# A nanobody at the surface of LptE

The target is the LPS-assembly lipoprotein LptE from Pseudomonadota: MRWTILAVAVMLASACGFHVRGDASLSARMQAPYLATPDRYTPFHAELQRSLQAAGAEPAASPETATAVVRVWADETGRNILSISARNTPQEYEVYYRVEYSVTAGGEEILPRQQLALTREYAYDETAVLAKEHEERDIVQALARDLAALVTRRLAAL

The starting nanobody, numbered sequentially along its chain, is: QVQLQESGGGLVQPGGSLRLSCAASGRIFSDNDMSWFRQAPGKEREFVAVATSGGDATFYADSVQGRFTVSRDDAKNTVYLQMNSLKPEDTAVYYCAIIEFLPSGGIKAYWGQGTQVTVSS

Predicted structure:
């Protein structure tokens, strides 16, 4: 009885030979997305391409071979001053990353233009300027990675 | 004058639940995303969840996915965060935020004062 159950389980797995859940992570429309952007050298573009590949997509080289077009309308980072020291110099910053995107498939808009942003505070230390510039760059990379993950999840729901 | 007021924080045991609320006043924000952030002691403020305007879309940080649910009631100008299966790592001050996208580029963020959530046995 135990051996027959094991044999049946093996045969069922072999008979199913296919992806029980592997195909459900991205729809057919999102299997080969083309990322239309005015700037392919942004952290967000790099992270979105990587995130889509990790989700099983093969981003298309052109819109003509794509199953969908993800159009990026805005891809920007910056900072706002949050506080000023007693010496009247910036003391805390809010670093932000902002993206705007839409999706078309088959010539039809399947996701209207979305706006998304993330922020992170950091304290500025004027006695360690180079270290703080590297820290800000690392924050920007982390924000881009998080935005790409959020966008990928939204795309997976299409 | 825009004001955001959080409520619903407190002390809870691991595995417990809390529901946070944030009421916005001074302007109607039905066309803006409403978000939750948190800041643990000695750490940077981090994204938790967002309820987007107009589309019923919600997004979550990896650390809270499946445990937290964000929702909004535009008639009350209010966003909610249902926090289930709470862990000690969720201990933080939770902030409500509304992020306004400026036509010129960039953002303007509105922040509440925060509400403390403590998960401790």

All structures and binding effects described here are predicted by computation, not measured.

## The aromatic residues of CDR2 and CDR3

The first step edits the binder with F59→W/I99→W/F101→L/G105→A, and the predicted effect is strongly negative. In the starting design, F59 in CDR2 lies against target R154. In CDR3, I99 meets target A117, F101 covers target R98, Q115, L116 and A117, and G105 only grazes target E76 and R98. The variant has no reliable pose, so we can only infer that resizing several packed side chains spoils the fit.

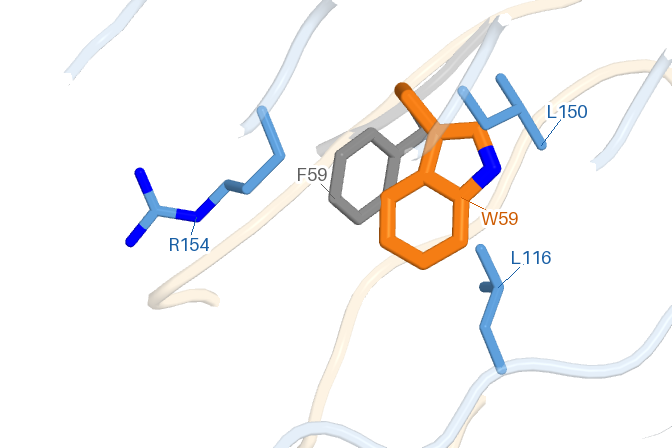
F59→W overlaid on the earlier pose near target L116, L150 and R154, with the old side chain gray, the new one orange and target residues blue. Dashes in these pictures mark polar contacts in a single prediction; some don't hold up in repeat predictions, and the text doesn't count them.

F59→L/F101→W/G105→K/G106→F, also made on the starting design, ranks far worse. Binder G106 originally hydrogen-bonds through its backbone to target E76 and R98. Glycine allows backbone shapes that other residues resist, so replacing two may strain the loop, but no dependable pose emerges to confirm this.

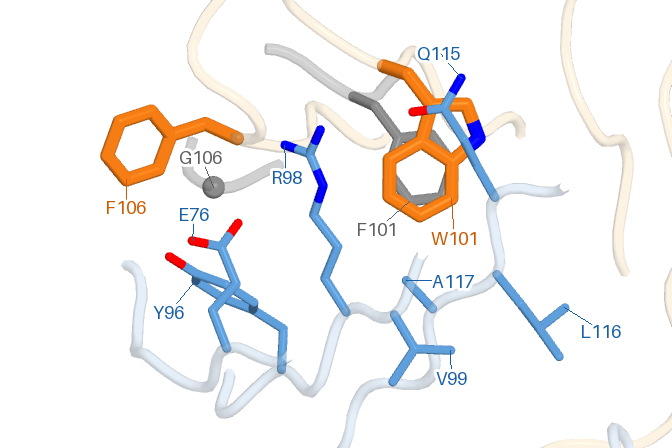
F101→W and G106→F overlaid on the earlier pose, with target E76, Y96, R98 and Q115 to A117.

With D33→Y/F59→Y/F101→M/L102→A, the design comes out far behind in the prediction. Binder D33, in CDR1, had little contact with the target, while L102 bonded to target R98 through its backbone. The new complex cannot be placed with confidence. Methionine is hydrophobic but lacks the flat face of F101, which may be part of the cost.

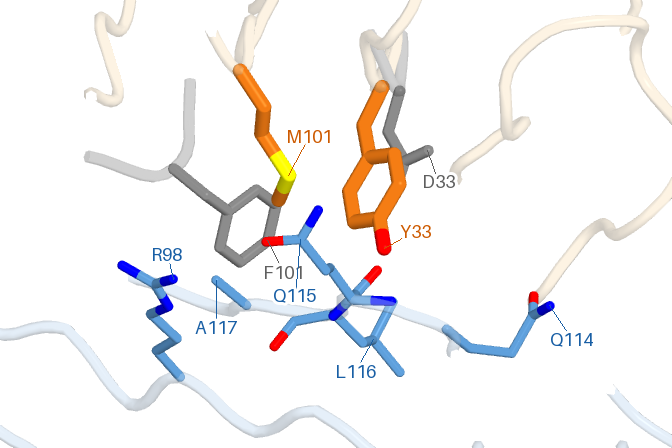
F101→M and D33→Y overlaid on the earlier pose, beside target R98 and Q114 to A117.

F59→Y/F101→W/G105→R/A109→V is predicted to diminish binding sharply, and its pose is again uncertain. Binder G105 and A109 were marginal contacts, the latter near target E94. Every variant so far replaces both F59 and F101, which makes those rings suspects without separating their roles. The starting design remains the running best.

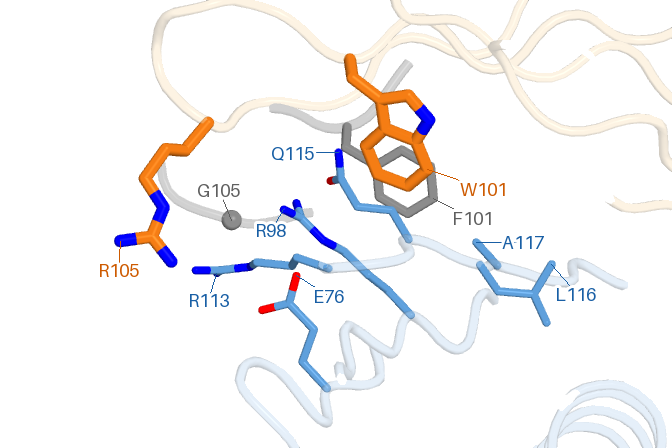
F101→W and G105→R overlaid on the earlier pose, near target E76, R98 and Q115 to A117.

## Beside target R154 and E76

The next step, A57→E/G105→Y, ranks better. Binder A57 simply rested against target R154; glutamate keeps that contact and adds a salt bridge, a natural pairing with arginine. Y105 reaches target A74, E76 and E100, which glycine could hardly do. Elsewhere, binder D31 gains a hydrogen bond to target Q115, while binder E44 loses its packing on target R120 and G106 its backbone bond to target E76. Both edits enter the running best.

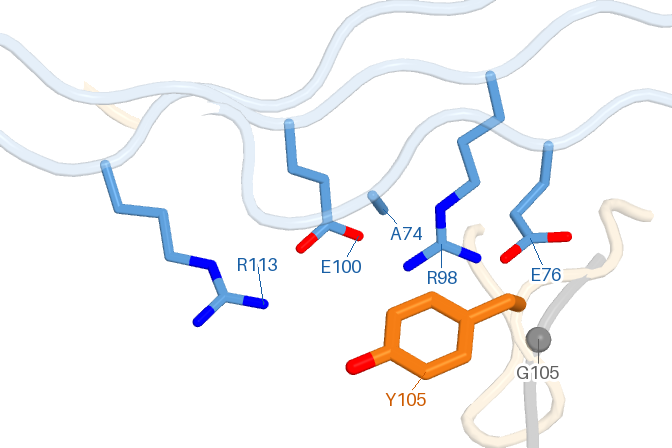
G105→Y with target A74, E76, R98 and E100.

Reverting one of them with Y105→G has a negative predicted effect. Binder G106 recovers its bond to target E76, but the ring's packing on target A74, E76 and E100 disappears. This single edit shows that tyrosine contributes in this background, probably through the surface it covers. Y105 stays.

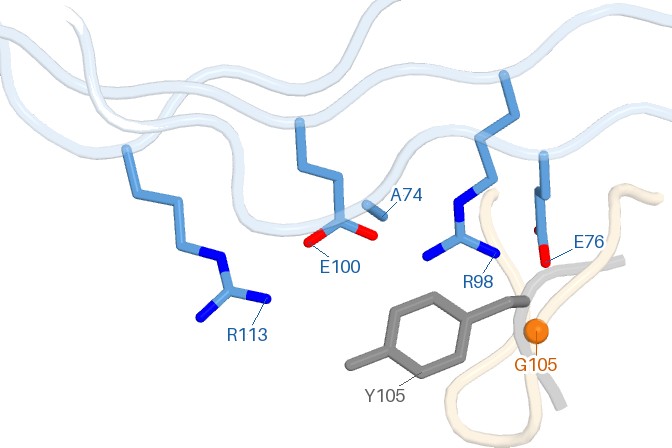
Y105→G with target A74, E76, R98 and E100.

E57→Y/F101→G/G106→Q/A109→R ranks far worse than the running best and is discarded. It removes both the charge that paired with target R154 and the ring that covered target Q115 to A117. Either loss could matter, but without a credible pose the contacts cannot decide between them.

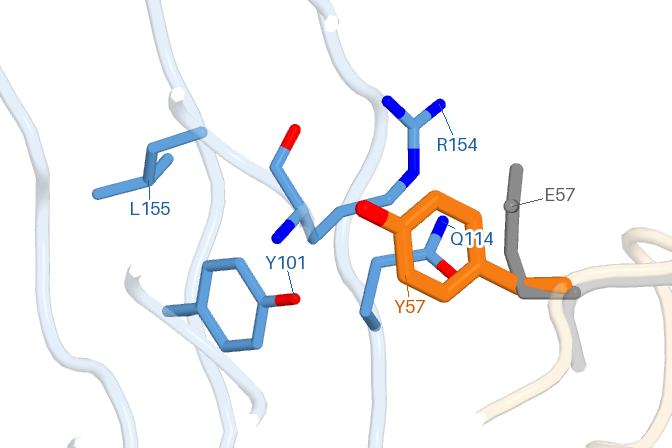
E57→Y overlaid on the earlier pose, near target Y101, Q114 and R154.

## Along the target strand from Q114 to T119

D33→E is predicted to boost binding. The binder's aspartate only brushed target Q115 to A117. Glutamate, one carbon longer, packs against target A117 and hydrogen-bonds to its backbone. Since the charge is unchanged, reach is the likely explanation. Binder V50 also gains contact with target L116, and E57 with target Q114, although Y105 loses target E100. E33 joins the running best.

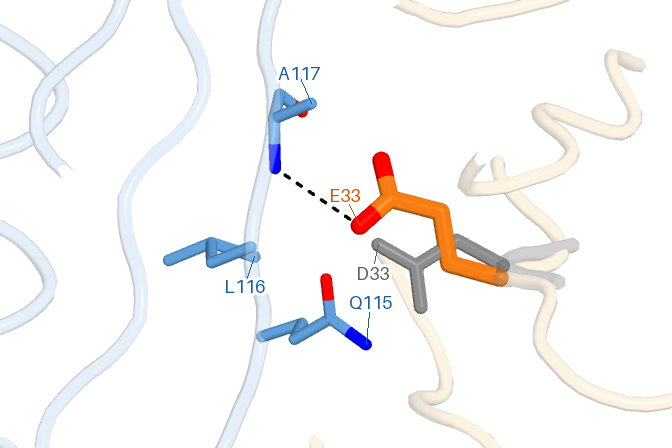
D33→E beside target Q115, L116 and A117.

For T52→L/S104→T, the predicted effect is strongly negative. Binder T52 sat at the fringe of target Q114 and Q115, S104 had no lasting contact, and neither replacement finds a steady partner. The pose shifts, separating binder V50 from target L116, E57 from target Q114, and Q65 from target R153. Residues with little direct contact may still shape the loops, so they are not automatically free to change. Neither edit is kept.

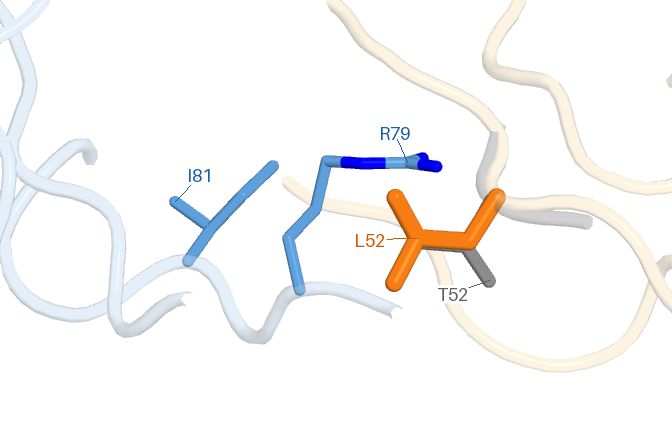
T52→L with the old binder laid onto the new pose, showing target R79 and I81.

E33→Q/I99→L/Y105→G/A109→T comes out ahead in the prediction. Binder Q33 keeps the packing and backbone bond at target A117, so that contact does not need a charge. L99 settles against target A117, which I99 was by now scarcely reaching. T109 supplies a hydroxyl to bond with target E94, while binder W111 loses its bond there and V50 leaves target L116.

Y105→G ranked worse on its own earlier, but the tyrosine has since drifted to marginal contact and may have had little left to offer. No single edit can take the credit, and all four pass into the running best.

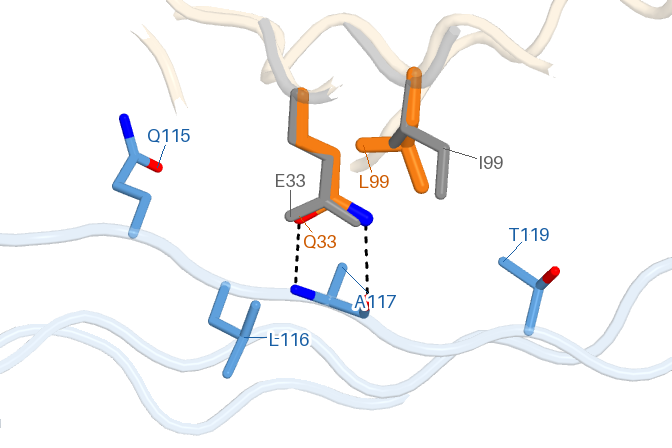
E33→Q and I99→L beside target Q115, L116, A117 and T119.

Q33→V/G105→Q falls far behind in the prediction, with no trustworthy pose, and is dropped. Valine is short and has no polar group to maintain the binder's bond to the backbone of target A117. That is a plausible cause, though glutamine at binder position 105 may also contribute.

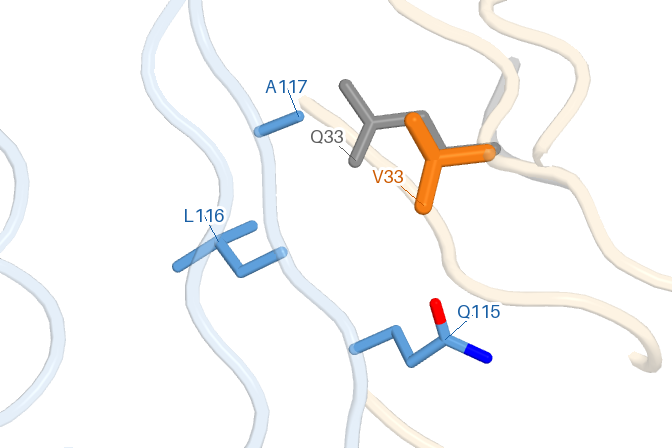
Q33→V beside target Q115, L116 and A117.

## Around target R154, N80 and R98

D31→S/E57→M/F59→Y/I107→F ranks far worse. Binder S31 remains as peripheral as D31. M57 still lies against target Q114 and R154 but cannot form the salt bridge, and Y59 keeps target L150 and R154 while losing the L116 contact that F59 had. F107 retains target Y96 and adds T119, but gives up the backbone bond to target N80.

Hydrogen bonds also vanish from binder Q65 to target R153, L102 to target R98, and G106 to target E76. Packing largely survives, so the polar losses are the likelier explanation. The running best is unchanged.

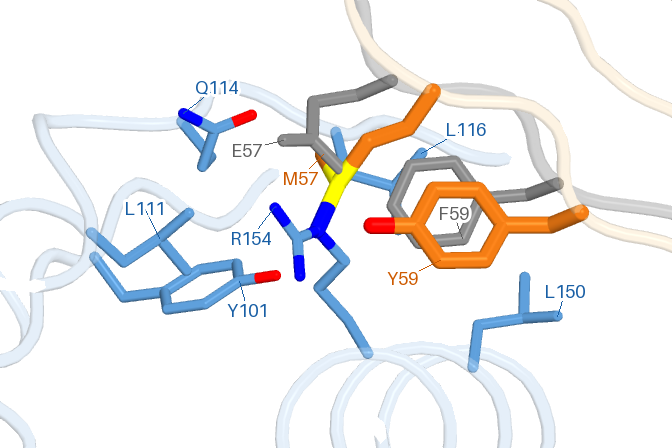
F59→Y and E57→M with target Q114, L116, L150 and R154.

The predicted effect of L102→F is neutral. Both binder residues bond to target R98 through the backbone, and the ring adds no contact, which probably explains the indifference. L102 is retained.

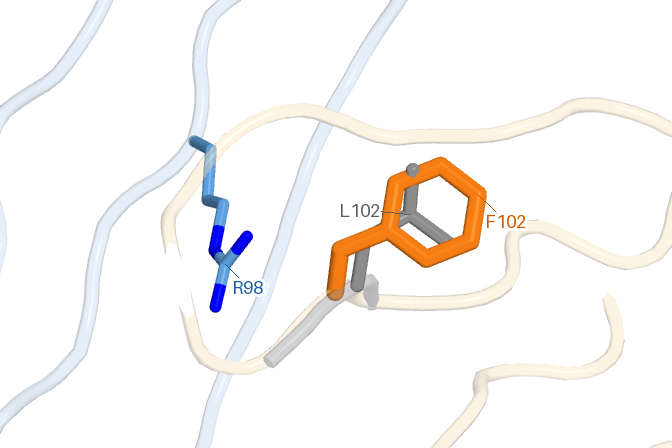
L102→F next to target R98.

G106→Y ranks about level with the running best. The binder trades glycine's backbone bonds to target E76 and R98 for packing and a hydrogen bond at target N80. Binder L102 loses its bond to target R98, while L99, I107 and T109 gain packing on target T119, R98 and E94, respectively. Gains and losses appear to cancel. G106 stays, although the position can evidently hold a large ring.

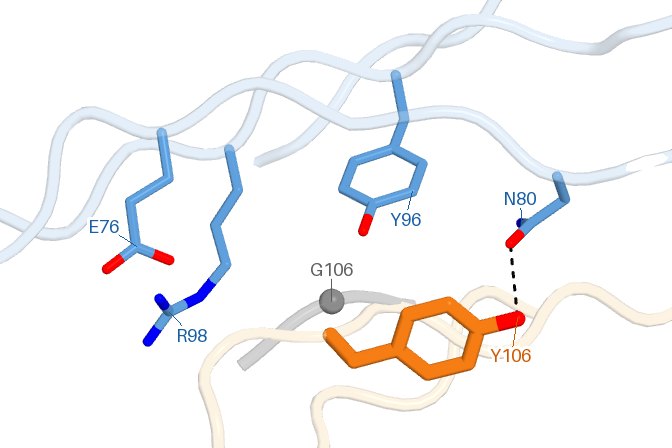
G106→Y among target E76, N80, Y96 and R98.

## The binder's CDR1 edge

D31→E/Q33→Y/L102→V/G105→N is predicted to diminish binding greatly and yields no convincing pose. Binder D31 and G105 had only glancing contacts, and L102 bonded through its backbone. Replacing Q33, whose side chain fitted against target A117, with a rigid ring is therefore a reasonable suspect, though an unproven one. These edits are not adopted.

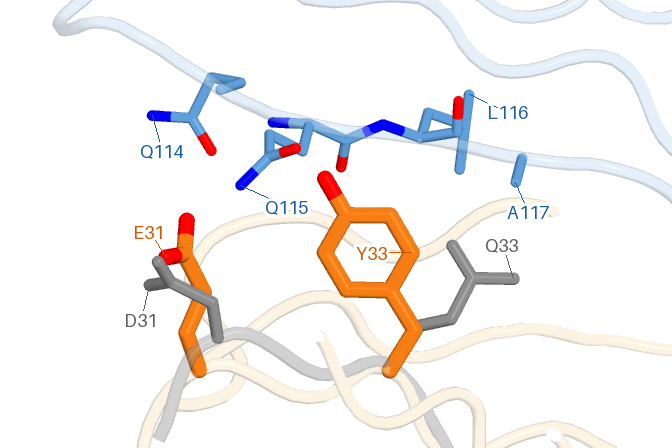
Q33→Y and D31→E overlaid on the earlier pose, beside target Q114 to A117.

## The interface as a whole

The overall best carries D33→Q/A57→E/I99→L/A109→T relative to the start, with position 105 back at glycine. It ranks far better than the starting design, and its modelled interface is confident.

Its sequence is: QVQLQESGGGLVQPGGSLRLSCAASGRIFSDNQMSWFRQAPGKEREFVAVATSGGDETFYADSVQGRFTVSRDDAKNTVYLQMNSLKPEDTAVYYCAILEFLPSGGIKTYWGQGTQVTVSS

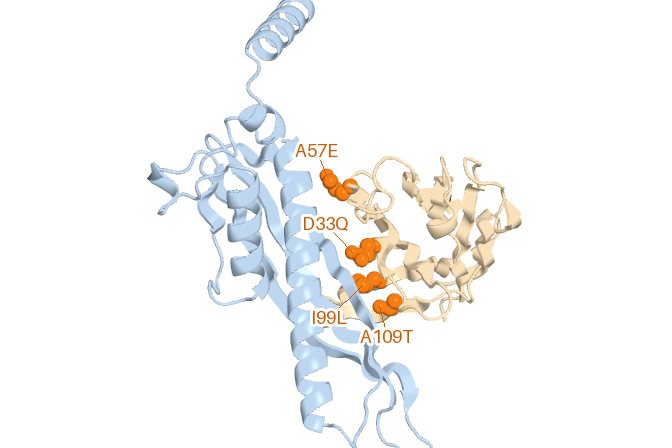
The whole final complex, with the target pale blue, the binder pale orange and side chains that differ from the start as orange spheres.

Along the target strand around A117, the predictions favor a polar side chain at binder position 33 that can reach the backbone, either glutamate or glutamine, with hydrophobic L99 and F101 alongside. On the target helix, they favor an acid at binder position 57 to pair with R154, and F59 against target L116, L150 and R154. The binder's framework adds Y60, D62 and Q65 at target R153, F47 at target L118 and L150, and R45 at target E121, none of which was varied.

In CDR3, the best design uses the backbones of L102, G106 and I107 to bond with target R98, E76 and N80, and the hydroxyl of T109 to meet target E94. Phenylalanine at binder position 102 and tyrosine at 106 are each tolerated without predicted gain, while tyrosine at 105 helps in the background where it packs.

The predictions argue against replacing binder F59 or F101, removing the acid at 57, putting valine or tyrosine at 33, or enlarging T52 and S104 together. Each warning comes from combined edits, so the individual positions remain less certain than the overall preference for keeping the aromatic packing and surrounding it with well-matched polar partners.